Designing an antibody against a DUF1488 protein

The target is a DUF1488 domain-containing protein from a Deltaproteobacteria bacterium: MDVEFGADEWFDHQRRKIVWFSAVVDEKCIDCGISIEALADHFGAFHDNPLPAFRNHRERIREVAARLIRERRFEDDGTIVIRSADLLQH

The starting binder is an antibody Fv: VH: QVQLQQPGAELVMPGASVKLSCKASGYTSTGFYFHWVKQRPGEGLEWIGEIDAFYGEINDNQKFKGKATLTVDKSSSTAYMQLSSLTSEDSAVYYCARTTSPASPGFTMAYWGQGTSVTVSS VL: DIQMTQSPSSLSASLGGKVTITCKASQDIDNQVAWYQHKPGKGPRLLIHYASRLQPGIPSRFSGSGSGRDYSFSISNLEPVDIATYYCLQYYDVDTFGAGTKLELK

Backbone model:
Amino acid sequence: MDVEFGADEWFDHQRRKIVWFSAVVDEKCIDCGISIEALADHFGAFHDNPLPAFRNHRERIREVAARLIRERRFEDDGTIVIRSADLLQH
Amino acid sequence: QVQLQQPGAELVMPGASVKLSCKASGYTSTGFYFHWVKQRPGEGLEWIGEIDAFYGEINDNQKFKGKATLTVDKSSSTAYMQLSSLTSEDSAVYYCARTTSPASPGFTMAYWGQGTSVTVSS
Amino acid sequence: DIQMTQSPSSLSASLGGKVTITCKASQDIDNQVAWYQHKPGKGPRLLIHYASRLQPGIPSRFSGSGSGRDYSFSISNLEPVDIATYYCLQYYDVDTFGAGTKLELK
Repeated sequence: MDVEFGADEWFDHQRRKIVWFSAVVDEKCIDCGISIEALADHFGAFHDNPLPAFRNHRERIREVAARLIRERRFEDDGTIVIRSADLLQH
Repeated sequence: QVQLQQPGAELVMPGASVKLSCKASGYTSTGFYFHWVKQRPGEGLEWIGEIDAFYGEINDNQKFKGKATLTVDKSSSTAYMQLSSLTSEDSAVYYCARTTSPASPGFTMAYWGQGTSVTVSS
Repeated sequence: DIQMTQSPSSLSASLGGKVTITCKASQDIDNQVAWYQHKPGKGPRLLIHYASRLQPGIPSRFSGSGSGRDYSFSISNLEPVDIATYYCLQYYDVDTFGAGTKLELK
């Protein structure tokens, strides 16, 4: 299973406090995110400006997202959301 | 392509309630929100609130607390807004809209219905 | 609540010309601004999201810019089809529309 990633990321401040990015598998887009708590705990993110920490660790975060996709660990709404526990399994 | 279908018009009595519907079709993405927007004649667009199409979580404009109640039927991809205790101030066009997907930084009202014209009779 | 102060309230412009509309947010909104076109009898149309990103199918004569609290929207090479009311929207927290700008033809 080949997982490719889109170039963009953004921080959803109001709803779920997640940095969102996209993956593509077999030409289908998958919505991926990492919680602000996971970013702060493992990558030193600031809660009001988490994108620099995401960008500094983008490759690592993408690897975790790809693992969750291959393991079919989707949220009930069809998204992939990386939490702190998912980062401990590297 | 996403389409949102709304009834064209509702005529209602003062003091009554009305339940407006918005049925989404043509796109089966998950992780999106339905939104509701009000426009009175000659006035601008006013945001009422949003509801998560899957989990039913609501964020709304405090101005509409007690006036508008948002619900969703996930199995039919249909959002509802009930307007209660209707007065002439509630006569307006009510639009539904929905977001794109969360991974897009344009995670806002991208697809719109044509609106339902609500007239509260005098 | 975040306020979006949209200016001007109305514009008169010539065909082929350029217009610019501004919105100022009451706080930093991290480029979470959208611009909508609204014509009578139709649902609003999303033109630009995330301050400057053009929606698919929208002509490149529409553009957006800005950061922080200050955002701008422009239409170049005006056509008769562009006669409408335009709204900014912030979607950073508890969505808020600007008051709108009515574009009229000279």

The site spans strands bearing Trp10, Trp20 and Asp31 and loops bearing Asp8, His13 to Arg16, Asp76 and Asp77. Binder residues are always marked heavy or light, and all others are the target's. Numbering is sequential along each chain. All structures and binding effects here are computed, not measured.

Mutant 1 makes light Q32Y and Y91V. Light Gln32 touches Trp10 and hydrogen-bonds to Phe11's backbone, while light Tyr91's backbone bonds to Gln14. Do these mutations strengthen predicted binding?

Result: Yes, they strengthen it, and this becomes the working design. Light Tyr32 lies against Trp10, possibly a favorable aromatic pairing, and light Val91 keeps the backbone bond.

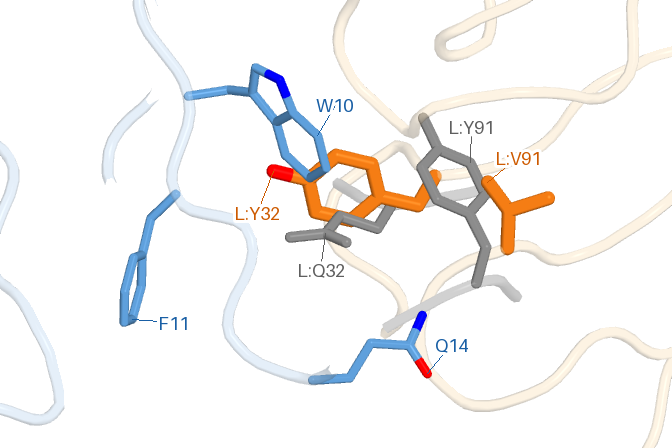
Light Q32Y and Y91V beside Trp10, Phe11 and Gln14, with old side chains gray, new ones orange and target residues blue. In every panel, a dashed line is a polar contact in that particular model; a bond that most other predictions lack is treated as absent in the text.

Mutant 2 combines heavy T30G and F107L with light Y32K and Y92H. The old residues touch, respectively, Asp31, Trp10 and Arg15, Trp10, and His13 and Gln14. Is it predicted to bind more strongly?

Result: No, it appears to bind more weakly. Both smaller heavy residues only graze the target, so lost packing may contribute.

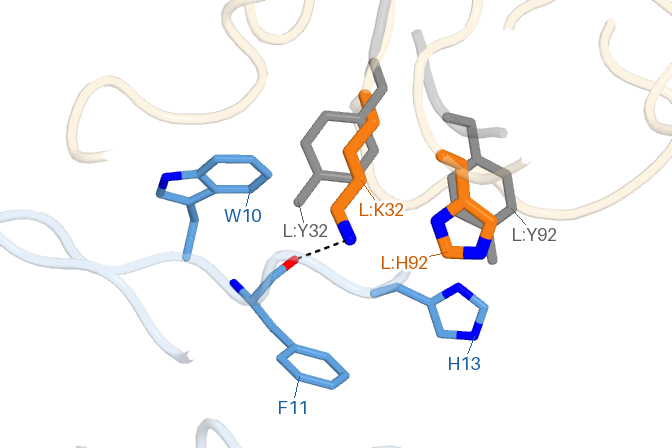
Light Y32K and Y92H beside Trp10, Phe11 and His13.

Mutant 3 makes heavy F54Y and S101W. Heavy Phe54 rests on Asp77, and heavy Ser101 hydrogen-bonds to Asp31. Is predicted binding lost?

Result: Yes, it declines sharply. The binder cannot be placed reliably, so contacts offer no explanation.

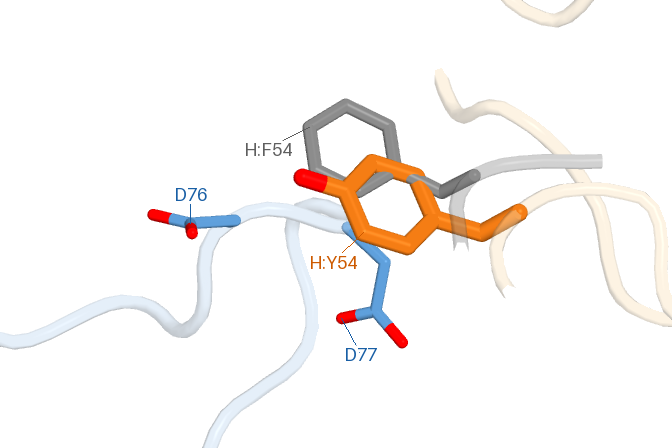
Heavy F54Y beside Asp76 and Asp77.

Mutant 4 makes heavy Y55S and P102S. Heavy Tyr55 touches Arg16, Asp76 and Asp77, and heavy Pro102 meets Trp10, Trp20 and Asp31. Would it hurt the modelled grip?

Result: Yes, it would weaken it greatly. Heavy Ser102 still reaches its partners, but heavy Ser55 has no stable contact, probably being too short.

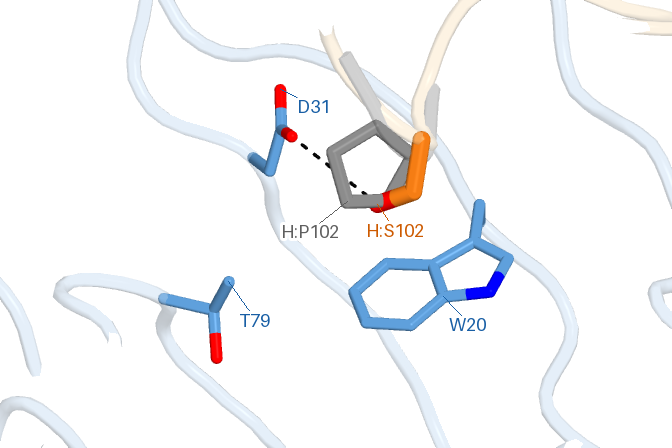
Heavy P102S beside Trp20, Asp31 and Thr79.

Mutant 5 makes heavy S104L and P105M. Both old residues meet Trp10, the serine through its backbone. Do these mutations strengthen the predicted hold?

Result: No, it gets weaker. Heavy Leu104 reaches Cys29, but Trp10 loses two backbone hydrogen bonds and some packing, which likely outweighs the gains.

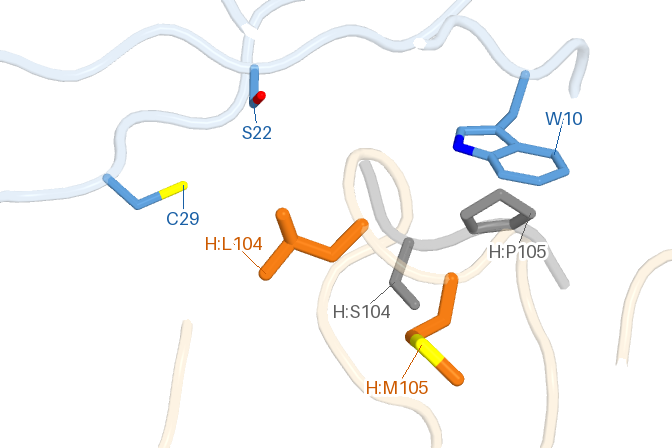
Heavy S104L and P105M beside Trp10, Ser22 and Cys29.

Mutant 6 makes heavy F54M and G106A. Heavy Phe54 rests on Asp77, and heavy Gly106 grazes Trp10 and Arg15. Is it predicted to bind more strongly?

Result: No, it appears far weaker. Heavy Met54 touches Asp76 and Asp77, while heavy Gly31 loses its backbone bond to Asp77. Such modest changes hardly explain the drop.

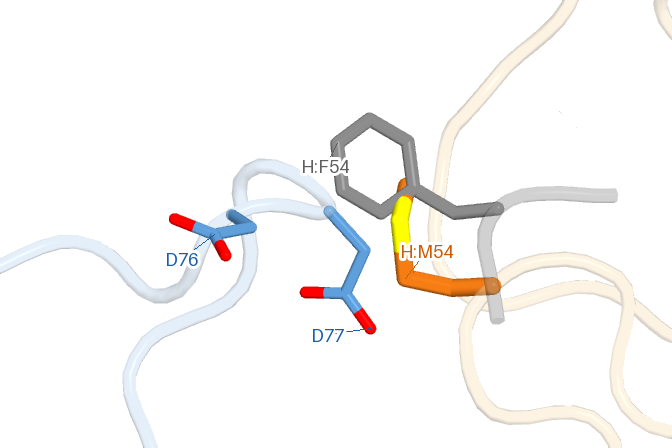
Heavy F54M beside Asp76 and Asp77.

Mutant 7 combines heavy D52G, Y55H and F107W with light Y92D. Heavy Asp52 and Tyr55 both engage Arg16, heavy Phe107 touches Trp10 and Arg15, and light Tyr92 meets His13 and Gln14. Is computed binding lost?

Result: Yes, it declines steeply. Heavy Trp107 adds Asp12 and Trp20 contacts, apparently too little to replace a salt bridge to Arg16 and heavy Tyr55's packing.

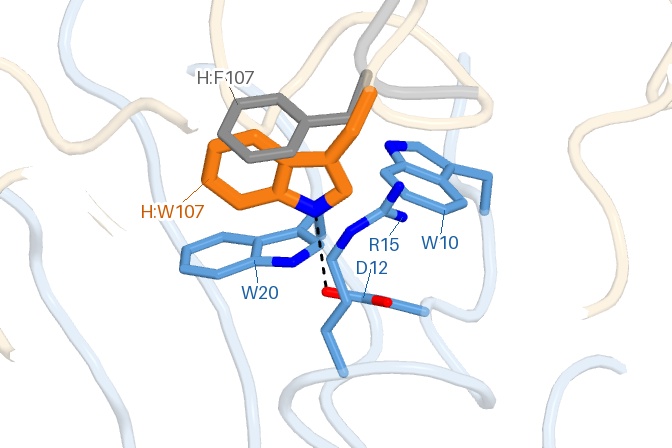
Heavy F107W beside Trp10, Asp12, Arg15 and Trp20.

Mutant 8 makes heavy G31Y and Y55R. Heavy Gly31 shares a backbone hydrogen bond with Asp77, and heavy Tyr55 touches Arg16, Asp76 and Asp77. Would it hurt the predicted grip?

Result: No, it would improve it, and both mutations join the working design. Heavy Tyr31 lies against Arg16, Trp20 and Thr79, and heavy Arg55 forms a salt bridge with Asp77. Together these plausibly outweigh placing a positive charge near Arg16.

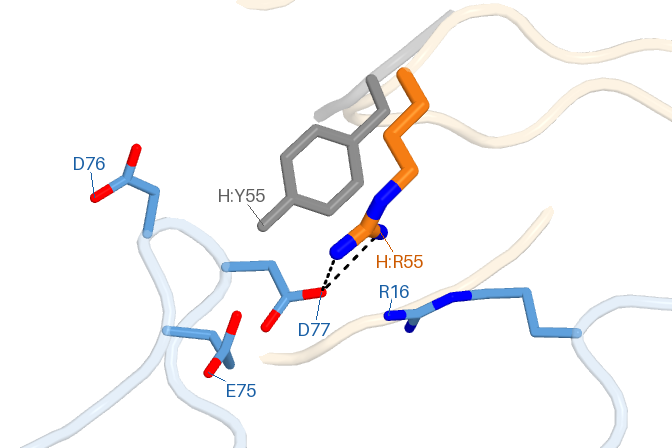
Heavy Y55R beside Arg16, Asp76 and Asp77.

Mutant 9 makes heavy Y33G and F107M. Both old rings rest on Arg15, and heavy Phe107 also meets Trp10. Do these mutations strengthen modelled binding?

Result: No, it gets much weaker. Heavy Met107 keeps both partners, but heavy Gly33 loses Arg15, and heavy Tyr31 leaves Arg16 and Trp20. Arg15's flat, charged group may prefer aromatic neighbors.

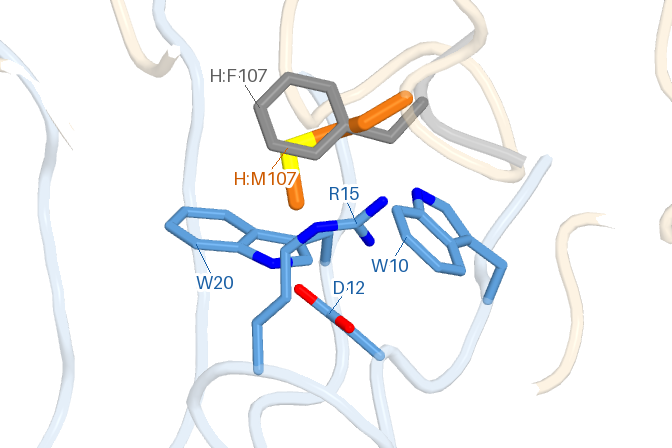
Heavy F107M beside Trp10, Asp12, Arg15 and Trp20.

Mutant 10 makes heavy S29D and F107Y. Heavy Ser29 brushes Asp77, and heavy Phe107 touches Trp10 and Arg15. Is it predicted to bind more strongly?

Result: No, it appears weaker, although heavy Tyr107 hydrogen-bonds to Asp12 and Trp20. Burying a hydroxyl may cost more than it returns, or Asp77 may repel heavy Asp29.

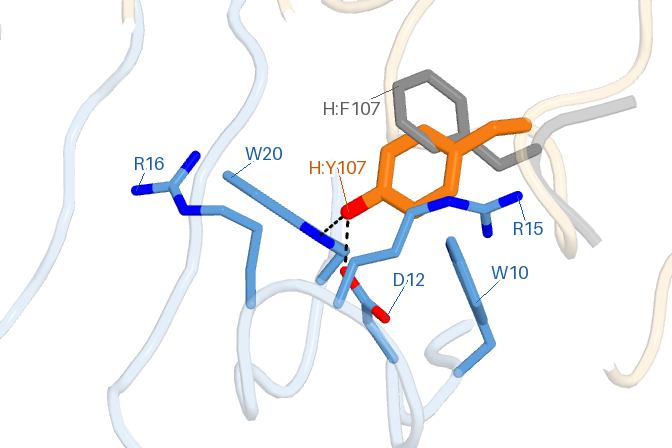
Heavy F107Y beside Trp10, Asp12, Arg15 and Trp20.

Mutant 11 combines heavy Y33F, R55Y and P105R with light Y32Q. Heavy Tyr33 touches Arg15, heavy Arg55 pairs with Asp77, and the other two rest on Trp10. Is predicted binding lost?

Result: Yes, it declines sharply. Heavy Phe33 and Tyr55 still reach Arg15 and Asp77, respectively, but neither heavy Arg105 nor light Gln32 covers Trp10, a likely cost.

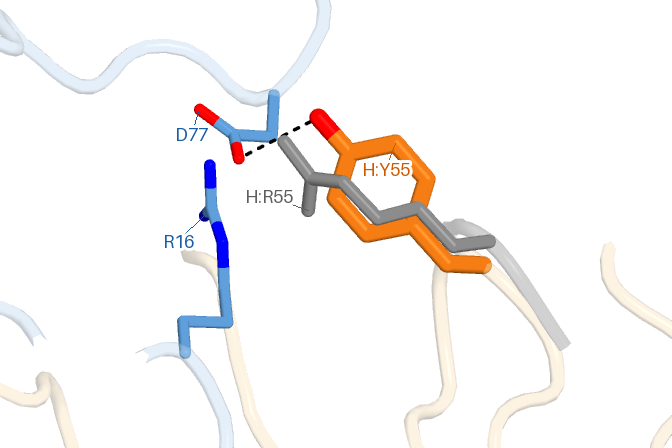
Heavy R55Y beside Arg16 and Asp77.

Mutant 12 makes heavy F54R and light Y92N. Heavy Phe54 touches Asp76 and Asp77, and light Tyr92 meets His13. Would it hurt the computed grip?

Result: No, binding should hold about steady, and the working design stays unchanged. Heavy Arg54 keeps both partners. Light Asn92's added backbone bond to Gln14 may help offset heavy Arg55's lost salt bridge.

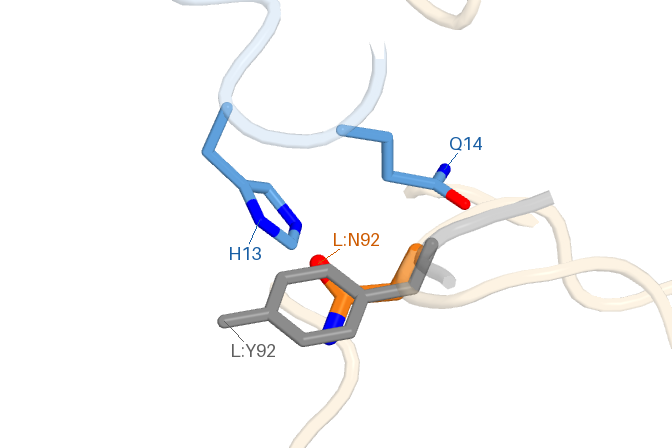
Light Y92N beside His13 and Gln14.

Mutant 13 makes heavy Y31V and light Y32D. Heavy Tyr31 touches Arg16, Trp20 and Thr79, and light Tyr32 rests on Trp10. Do these mutations strengthen predicted binding?

Result: No, it gets far weaker. Heavy Val31 touches Arg16 and Asp77, and light Asp32 hydrogen-bonds to Trp10. Each tryptophan loses an aromatic partner, which probably matters more.

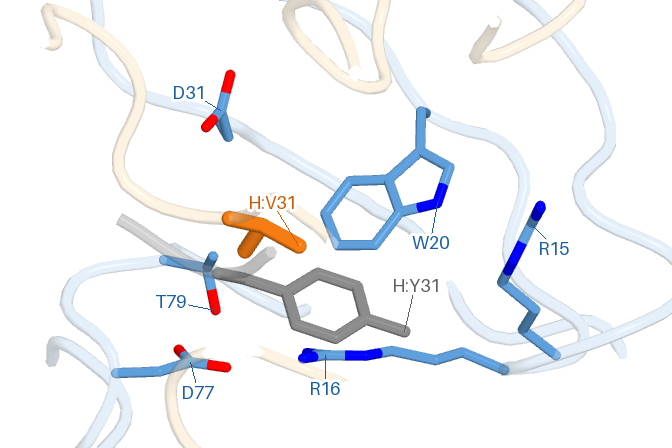
Heavy Y31V beside Arg16, Trp20, Asp77 and Thr79.

Mutant 14 makes heavy F54K and F107E. The first ring touches Asp76 and Asp77, the second Trp10 and Arg15. Is it predicted to bind more strongly?

Result: No, it appears far weaker. No dependable structure emerges, so a penalty for burying charge beside Trp10 is only a guess.

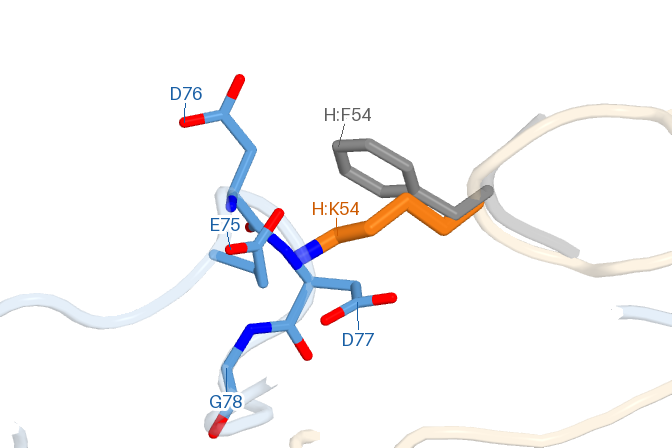
Heavy F54K, laid onto the earlier design's pose, beside Glu75, Asp76, Asp77 and Gly78.

Mutant 15 makes heavy Y31H, F54W, S101G and P105D. The old residues' partners include Trp20, Asp77, Asp31 and Trp10, respectively. Is modelled binding lost?

Result: Yes, it declines greatly, and the binder shifts. Heavy His31 keeps only Thr79, and heavy Gly101 and Asp105 merely brush their partners, suggesting several losses add up.

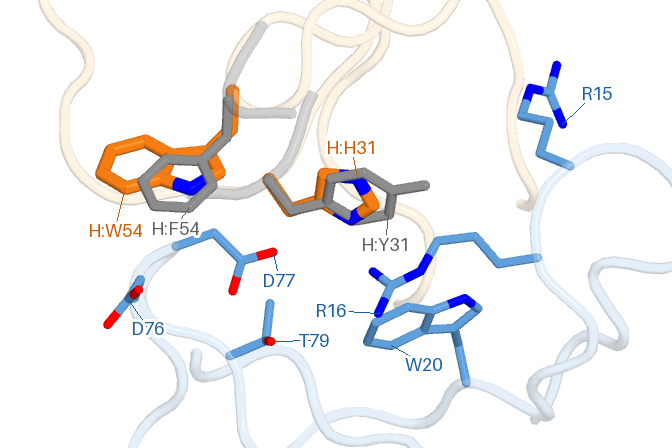
Heavy Y31H and F54W beside Arg16, Trp20, Asp76, Asp77 and Thr79.

Mutant 16 makes light R53G and V94P. Light Arg53 forms a salt bridge with Asp8, and light Val94's backbone bonds to Gln14. Would it hurt the predicted grip?

Result: Yes, it would weaken it. Both contacts vanish, presumably because glycine has no charge and proline no backbone NH.

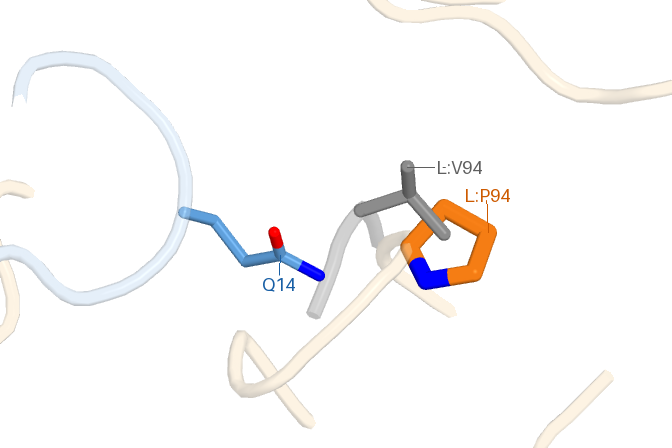
Light V94P beside Gln14.

Mutant 17 combines heavy R55Y, P105G and G106R with light Y32F. Heavy Arg55 pairs with Asp77 near Arg16. Heavy Pro105 and light Tyr32 rest on Trp10, which heavy Gly106 grazes. Do these mutations strengthen predicted binding?

Result: Yes, they strengthen it, and all four join the working design. Heavy Gly105 leaves Trp10, but heavy Arg106 covers it and forms a salt bridge with Asp8. Light Phe32 touches Trp10 and His13, and heavy Tyr55 hydrogen-bonds to Asp77 without repelling Arg16. Any of these may contribute.

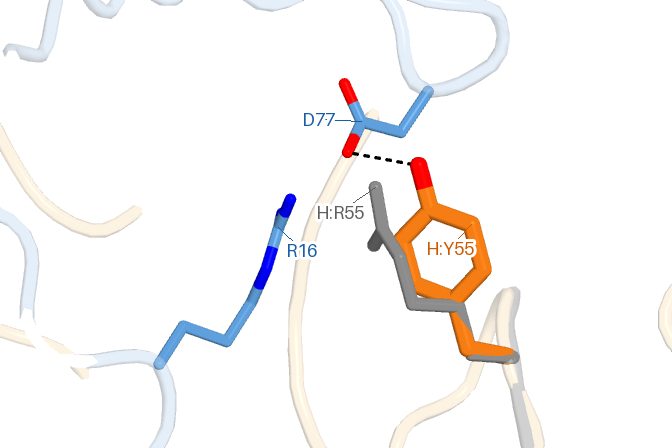
Heavy R55Y beside Arg16 and Asp77.

Mutant 18 makes heavy Y33D and F107W. Both old rings touch Arg15, and heavy Phe107 also meets Trp10 and Asp12. Is it predicted to bind more strongly?

Result: No, it appears far weaker. Heavy Asp33 forms a salt bridge with Arg15, but the binder shifts, heavy Trp107 keeps only Trp10, and heavy Arg106 loses Asp8. Charge pairing seems a poor substitute for ring packing here.

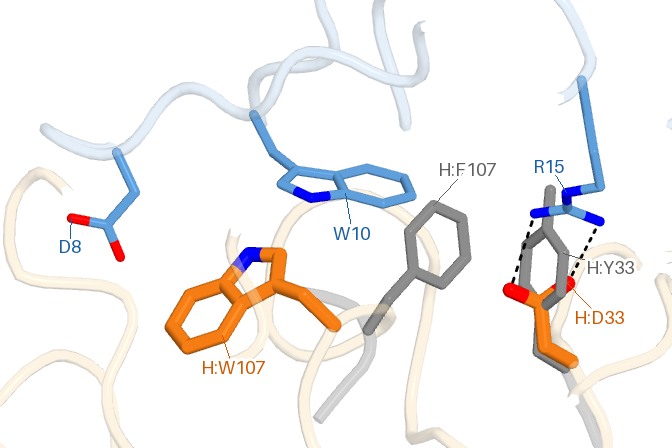
Heavy F107W and Y33D beside Asp8, Trp10 and Arg15, with the old binder laid onto the new pose.

The best design is mutant 17, which builds on mutants 1 and 8 and is predicted to bind far better than the start. Its net mutations are heavy G31Y, P105G and G106R and light Q32F and Y91V: VH: QVQLQQPGAELVMPGASVKLSCKASGYTSTYFYFHWVKQRPGEGLEWIGEIDAFYGEINDNQKFKGKATLTVDKSSSTAYMQLSSLTSEDSAVYYCARTTSPASGRFTMAYWGQGTSVTVSS VL: DIQMTQSPSSLSASLGGKVTITCKASQDIDNFVAWYQHKPGKGPRLLIHYASRLQPGIPSRFSGSGSGRDYSFSISNLEPVDIATYYCLQVYDVDTFGAGTKLELK

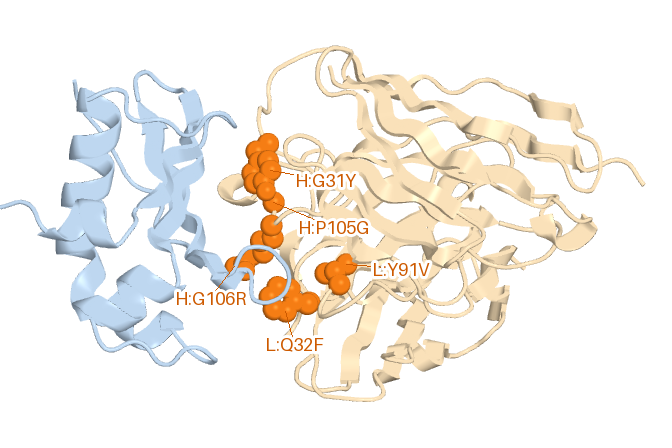
The final complex, with the target pale blue, the binder pale orange and side chains that differ from the start as orange spheres.

The predictions favor aromatic rings against this target's tryptophans and arginines: heavy Tyr31 on Arg16 and Trp20, heavy Tyr33 on Arg15, heavy Phe107 on Trp10 and Arg15, and light Phe32 or Tyr32 on Trp10. The acidic residues suit positive charges or hydrogen-bond donors, with heavy Arg106 and light Arg53 at Asp8, heavy Ser101 at Asp31, and heavy Tyr55 at Asp77. Backbone bonds from heavy Pro102 to Trp10 and from light positions 91, 92 and 94 to His13 and Gln14 also appear worth keeping.

The predictions disfavor shrinking the rings at heavy 31, 33 and 55, trading ring packing for charged contacts at Trp10 or Arg15, and putting proline at light 94. Every mutant that replaces heavy Phe107 also fares worse. Because no mutation is tested alone, each of these preferences remains an inference.